Side-chain changes in a minibinder against an ABM domain-containing protein

A phenylalanine on a β-strand, two positions along from a glutamate, marks the site considered here on an ABM domain-containing protein from Actinomycetes. All structures and binding effects described below are computed, and none is measured.

Target sequence: MPRDRQGDSVNFHVVAEYWLRTETSDEVLGHLARLAAASRNEPANLGYEYFRNVRNSLHVTILETYLDEAGFDAHRVSSHFEEIGKGKILPLLTERVVRTYTHEATT

Starting binder, 73 residues: QEEAGFELLDPGGPVSAEGLMIYLLVLAEQEDEELFRDFIEALRENGLEKEVIKKASKDKNKKKMLELYKKVR

That phenylalanine, target F51, meets binder F6, L8, L9, L20, Y23 and F39. The binder's short strand and its flanking loops pair with the target backbone at Y50, R52 and V54, while its first helix lies across the target's strands. Each candidate is compared with its parent, the best design so far.

(1) Binding after P14Y, I22L and Y23I is predicted to deteriorate. In the first helix, binder Y23 hydrogen-bonds to target E17 and T61 and contacts V15, F51 and L63, whereas isoleucine reaches only F51 and T61. Binder L22 loses target H103, and loop residue Y14 gains a backbone hydrogen bond to target E49 as binder S16 loses one. Removal of the ring and hydroxyl at 23 is a plausible cause, but is not isolated.

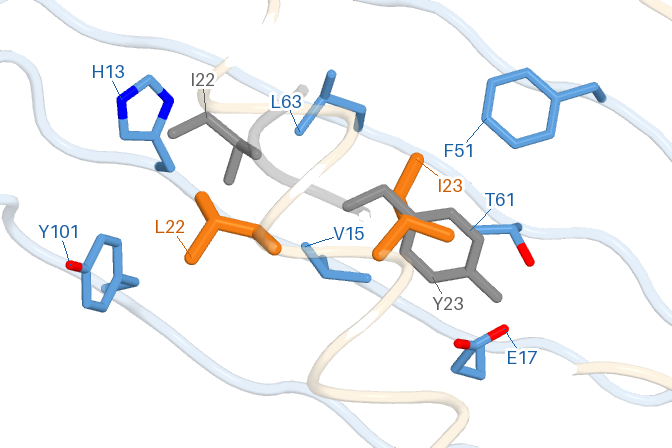
Y23I and I22L near target H13, E17, F51, T61 and Y101, with old side chains gray, new ones orange and target residues blue. Dashes in these pictures mark polar contacts in a single prediction; some don't hold up in repeat predictions, and the text doesn't count them.

(2) Computed against the parent, A4T, S16R and K60R together are flat for binding. All lie in loops. Binder R16 keeps the backbone hydrogen bond to target E49, leans against that residue and bonds to the backbone of target L46. However, position 60 loses its salt bridge to target E104, and binder positions 4 and 5 lose their links to target V54. Gains and losses may cancel.

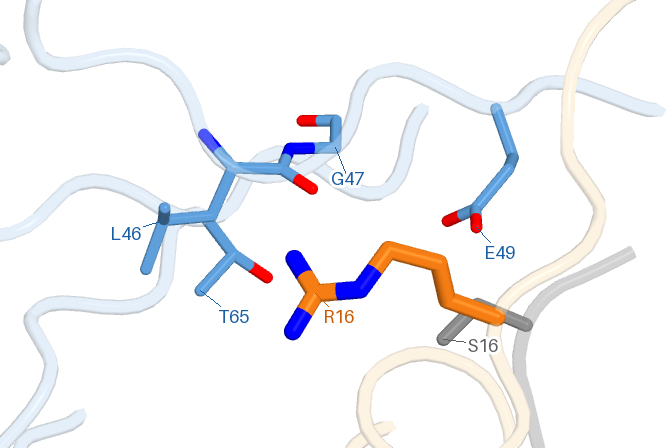
S16R with target L46, G47, E49 and T65.

(3) For the E41I variant, predicted affinity holds steady. Neither side chain at this second-helix position makes a lasting contact with the target, which probably explains why replacing a charge with a hydrocarbon matters little.

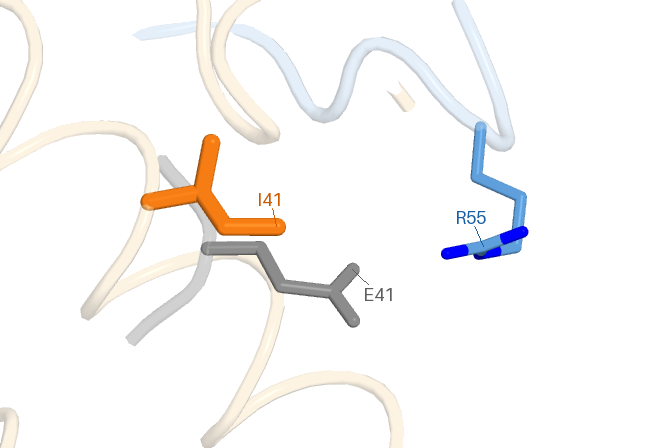
E41I with target R55.

(4) Binding after G19W is expected to deteriorate. Binder G19, in the first helix, only grazes target E49 and L63. Tryptophan presses against target L46, G47, L63 and T65, but the backbone hydrogen bond from binder S16 to target E49 disappears. The added bulk may keep the helix from seating closely.

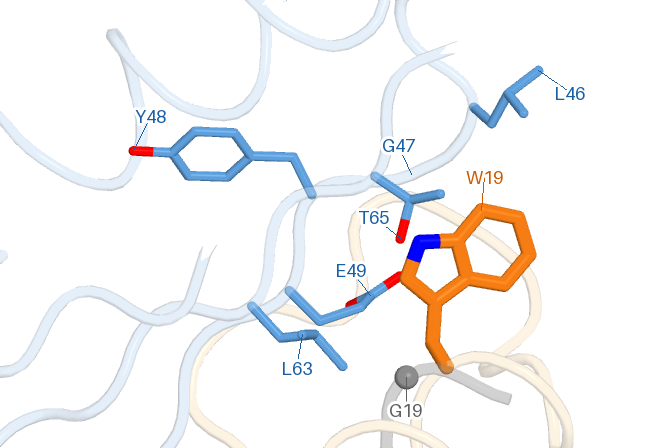
G19W with target L46, G47, E49, L63 and T65.

(5) Relative to the parent, the computed effect of D38S is neutral. Aspartate in the second helix forms a salt bridge with target R55, which serine scarcely reaches. This charge pair appears dispensable, as solvent-exposed ones often are.

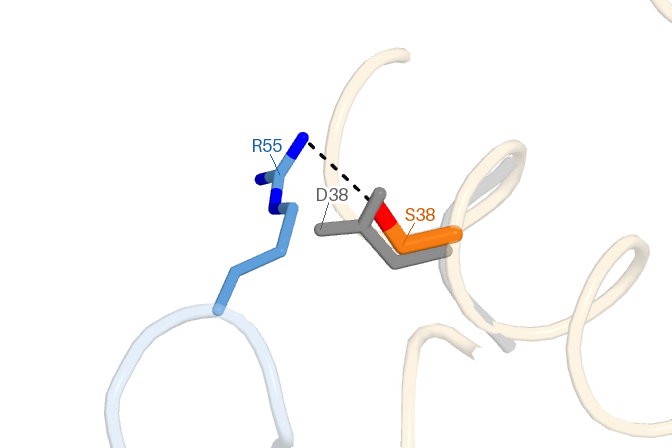
D38S with target R55.

(6) For the S16V variant, modelled affinity stays about level. The loop residue gives up its backbone hydrogen bond to target E49 and brushes target L46, G47 and T65. Losing that bond therefore seems insufficient to explain the G19W result.

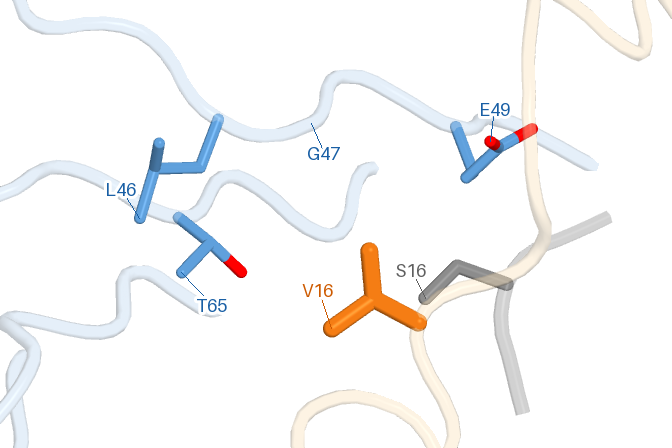
S16V with target L46, G47, E49 and T65.

(7) Predicted binding deteriorates after G19V. Valine rests against target E49 and L63, which glycine only skims, and binder N61 loses its hydrogen bond to target Y101. Even a modest side chain is unfavorable, suggesting that the helix has little room here.

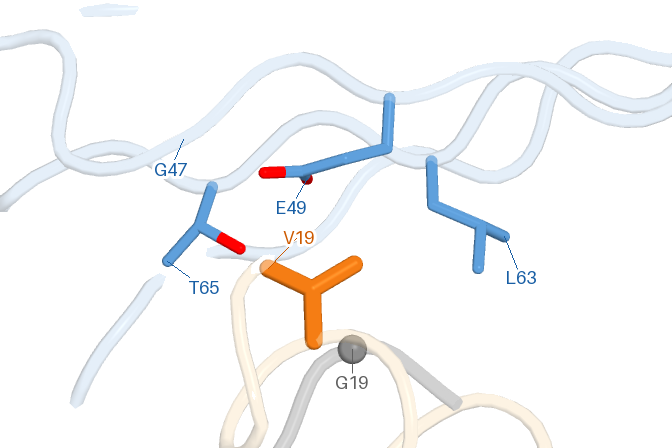
G19V with target G47, E49, L63 and T65.

(8) Computed against the parent, E7D, E18H and G19W are negative for binding. In the parent, binder strand residue E7 pairs with the backbone of target R52, and helical E18 lightly touches target N11, H13 and H103. The candidate cannot be placed reliably, so its contacts are unknown. G19W, unfavorable alone, is a likely contributor.

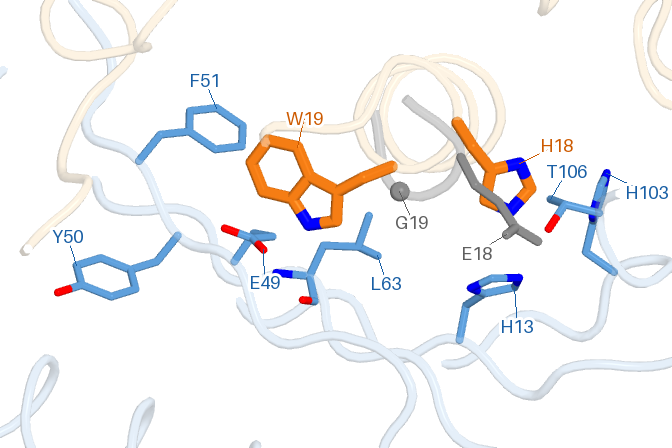
G19W and E18H with target H13, E49, F51, L63 and H103.

(9) For the A4Y, G19Y and F39Y variant, predicted affinity declines sharply. Binder A4 originally grazes target V54, and F39, in the second helix, lies against target F51. No dependable bound arrangement emerges. Crowding at 19 would fit the earlier candidates, although the other tyrosines may add to the loss.

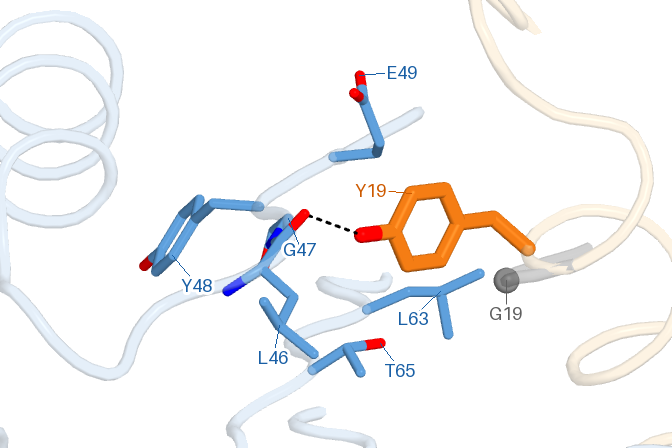
G19Y with target L46, G47, Y48, E49, L63 and T65.

(10) Binding after L9D, D10W and Y23I is predicted to weaken. Binder L9, just beyond the strand, pairs with the backbone of target Y50 and contacts F51, R52 and V60; aspartate hardly reaches Y50. Position 10 trades a salt bridge with target R40 for contact with E49, and position 23 again loses its hydrogen bonds. A charge in place of a well-packed leucine is probably costly, but the effects cannot be separated.

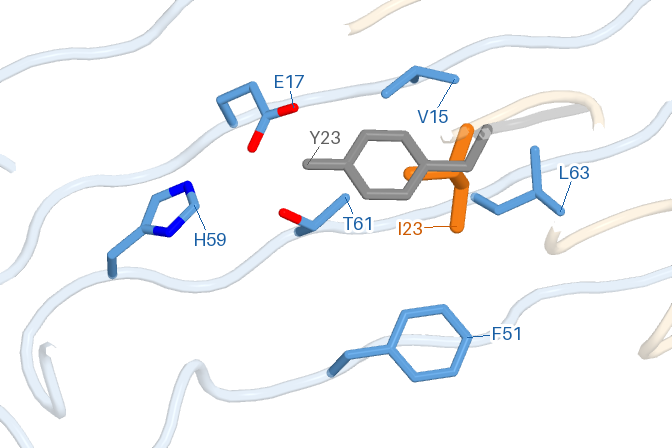
Y23I with target V15, E17, F51, T61 and L63.

(11) Compared with the parent, D10F is computed to be flat for binding. The salt bridge to target R40 goes, and phenylalanine finds no steady partner. Backbone pairing with target R52 and V54 also lapses. A new hydrogen bond between the binder G12 backbone and target R40 may partly compensate.

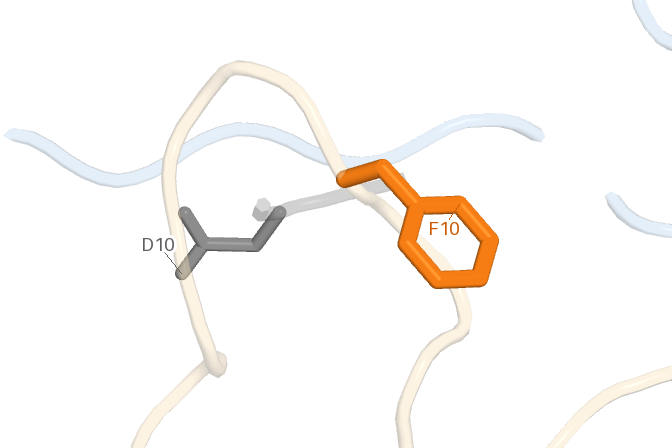
D10F, with the old binder superimposed on the new placement and no target residue near enough to draw.

(12) For the E7Y, I22N and L35N variant, expected affinity declines. In the parent, binder E7 pairs with target R52, I22 sits against target H13, Y101 and H103, and second-helix L35 meets target H59. The candidate's placement is uncertain, but replacing hydrophobic contact residues with polar amides plausibly loosens the interface.

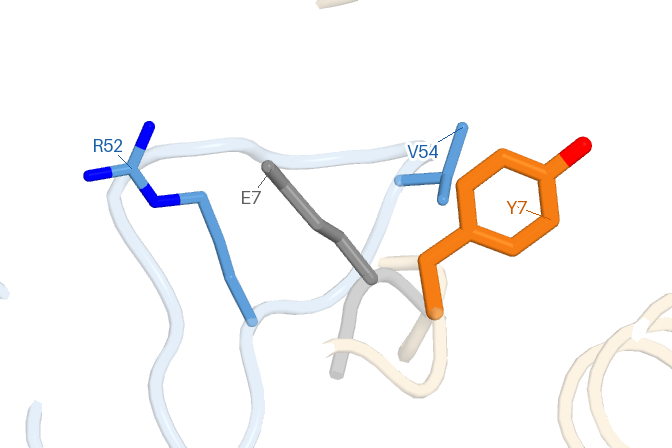
E7Y with target R52 and V54, the variant superimposed on the earlier design's placement.

(13) Modelled binding deteriorates after I22Q. The complex is again too uncertain to assign new contacts. This single change suggests that the patch formed by target H13, Y101 and H103 prefers an aliphatic partner to an amide, which is costly to remove from water.

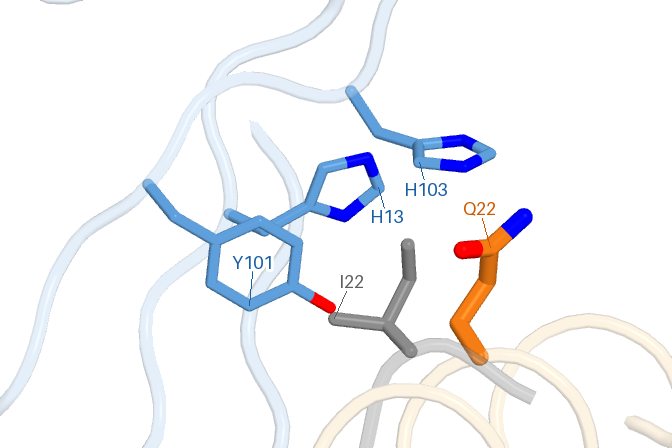
I22Q with target H13, Y101 and H103.

(14) Computed against the parent, S16R is positive for binding. Arginine retains serine's backbone hydrogen bond to target E49, adds a salt bridge to it and lies against target G47. Elsewhere, binder D59 gains contact with target Y101. Charge pairing probably helps; candidate 2, which combines S16R with other changes, lacks this bridge. This candidate replaces the starting design as parent.

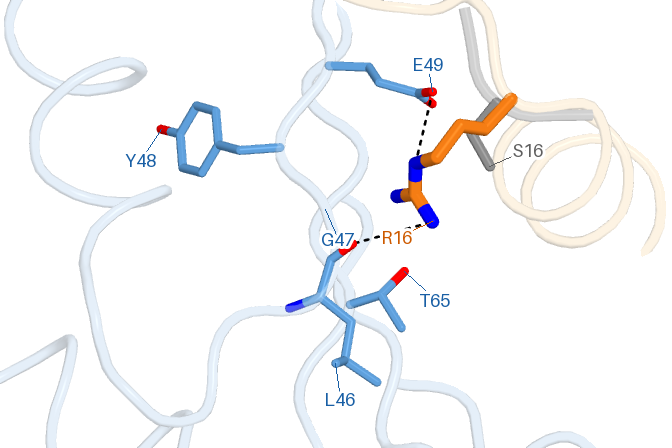
S16R with target L46, G47, Y48, E49 and T65.

(15) For the D10E, R16K and K58R variant, predicted affinity declines. Binder K16 keeps the backbone hydrogen bond to target E49 but not the salt bridge, and E10 fails to bridge to target R40. In the third helix, R58 loses the hydrogen bonds that the parent's K58 makes with target T106. Each change preserves charge, so side-chain geometry may matter, though no single cause is established.

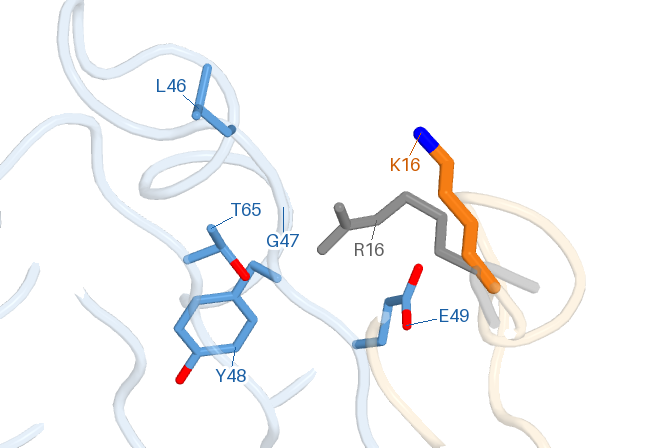
R16K with target L46, G47, Y48, E49 and T65.

(16) Binding after G5A is computed to deteriorate. In this parent, the glycine preceding the binder strand only brushes target V54, and alanine makes no stable contact. Binder R16, M21 and L25 lose contact with target G47, H103 and Y101, respectively. The local contacts explain little; the loop may need glycine's backbone freedom.

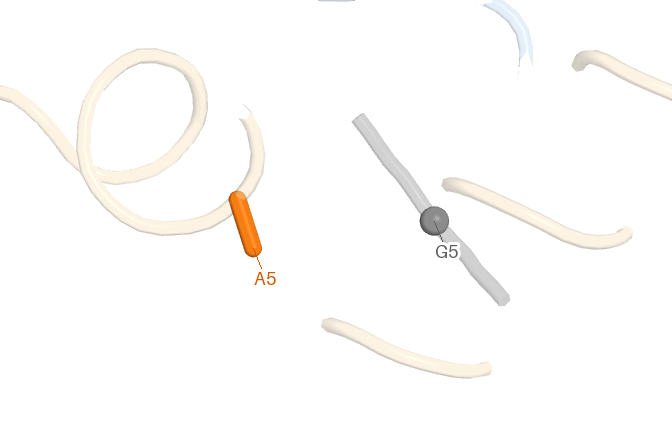
G5A, with the old binder superimposed on the new placement and no target residue near enough to draw.

(17) Computed against the parent, L8R, R16A and I22L are positive for binding, and all are kept. On the strand, binder R8 preserves leucine's contact with target F51 and takes over the salt bridge to target E49. Binder A16 still touches target G47 and bonds to E49 through its backbone, while L22 retains target H13, Y101 and H103. Binder L20 gains contact with target E49 and F51, although Y23 loses target F51 and its bond to E17. Arginine's aliphatic stem and charged tip plausibly suit the neighboring ring and carboxylate, but no change can be credited alone.

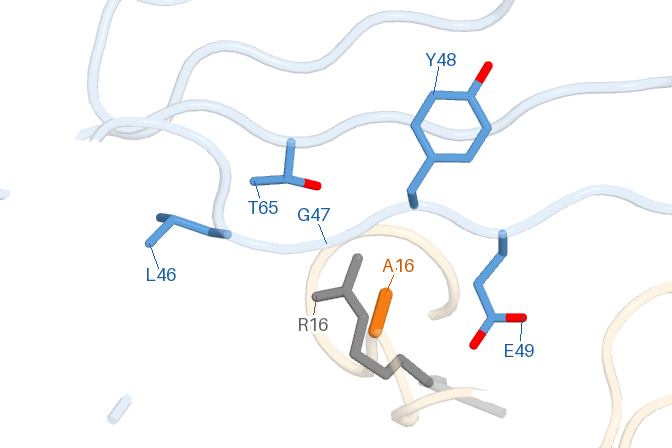
R16A with target L46, G47, Y48, E49 and T65.

Candidate 17 is the best design overall. It differs from the starting design by L8R, S16A and I22L, and its predicted binding is far better, with a confidently modelled interface.

Final binder: QEEAGFERLDPGGPVAAEGLMLYLLVLAEQEDEELFRDFIEALRENGLEKEVIKKASKDKNKKKMLELYKKVR

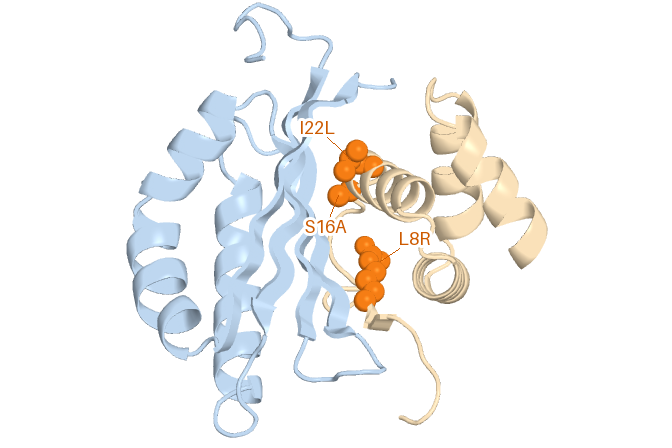
The final complex, with the target pale blue, the binder pale orange and side chains that differ from the start as orange spheres.

The predictions favor a binder that pairs its backbone with target Y50, R52 and V54 and covers target F51 with hydrophobic side chains, here binder F6, L9, L20 and F39. Both improvements include an arginine bridging to target E49, from binder position 16 or 8. In the first helix, the favored residues are glycine at 19, isoleucine or leucine at 22 and probably tyrosine at 23, although Y23, like L9, is changed only in combination. The salt bridges from binder D10 and D38 appear individually dispensable, and position 41 tolerates isoleucine. The predictions disfavor added bulk at 19, a polar amide at 22 and alanine in place of binder G5.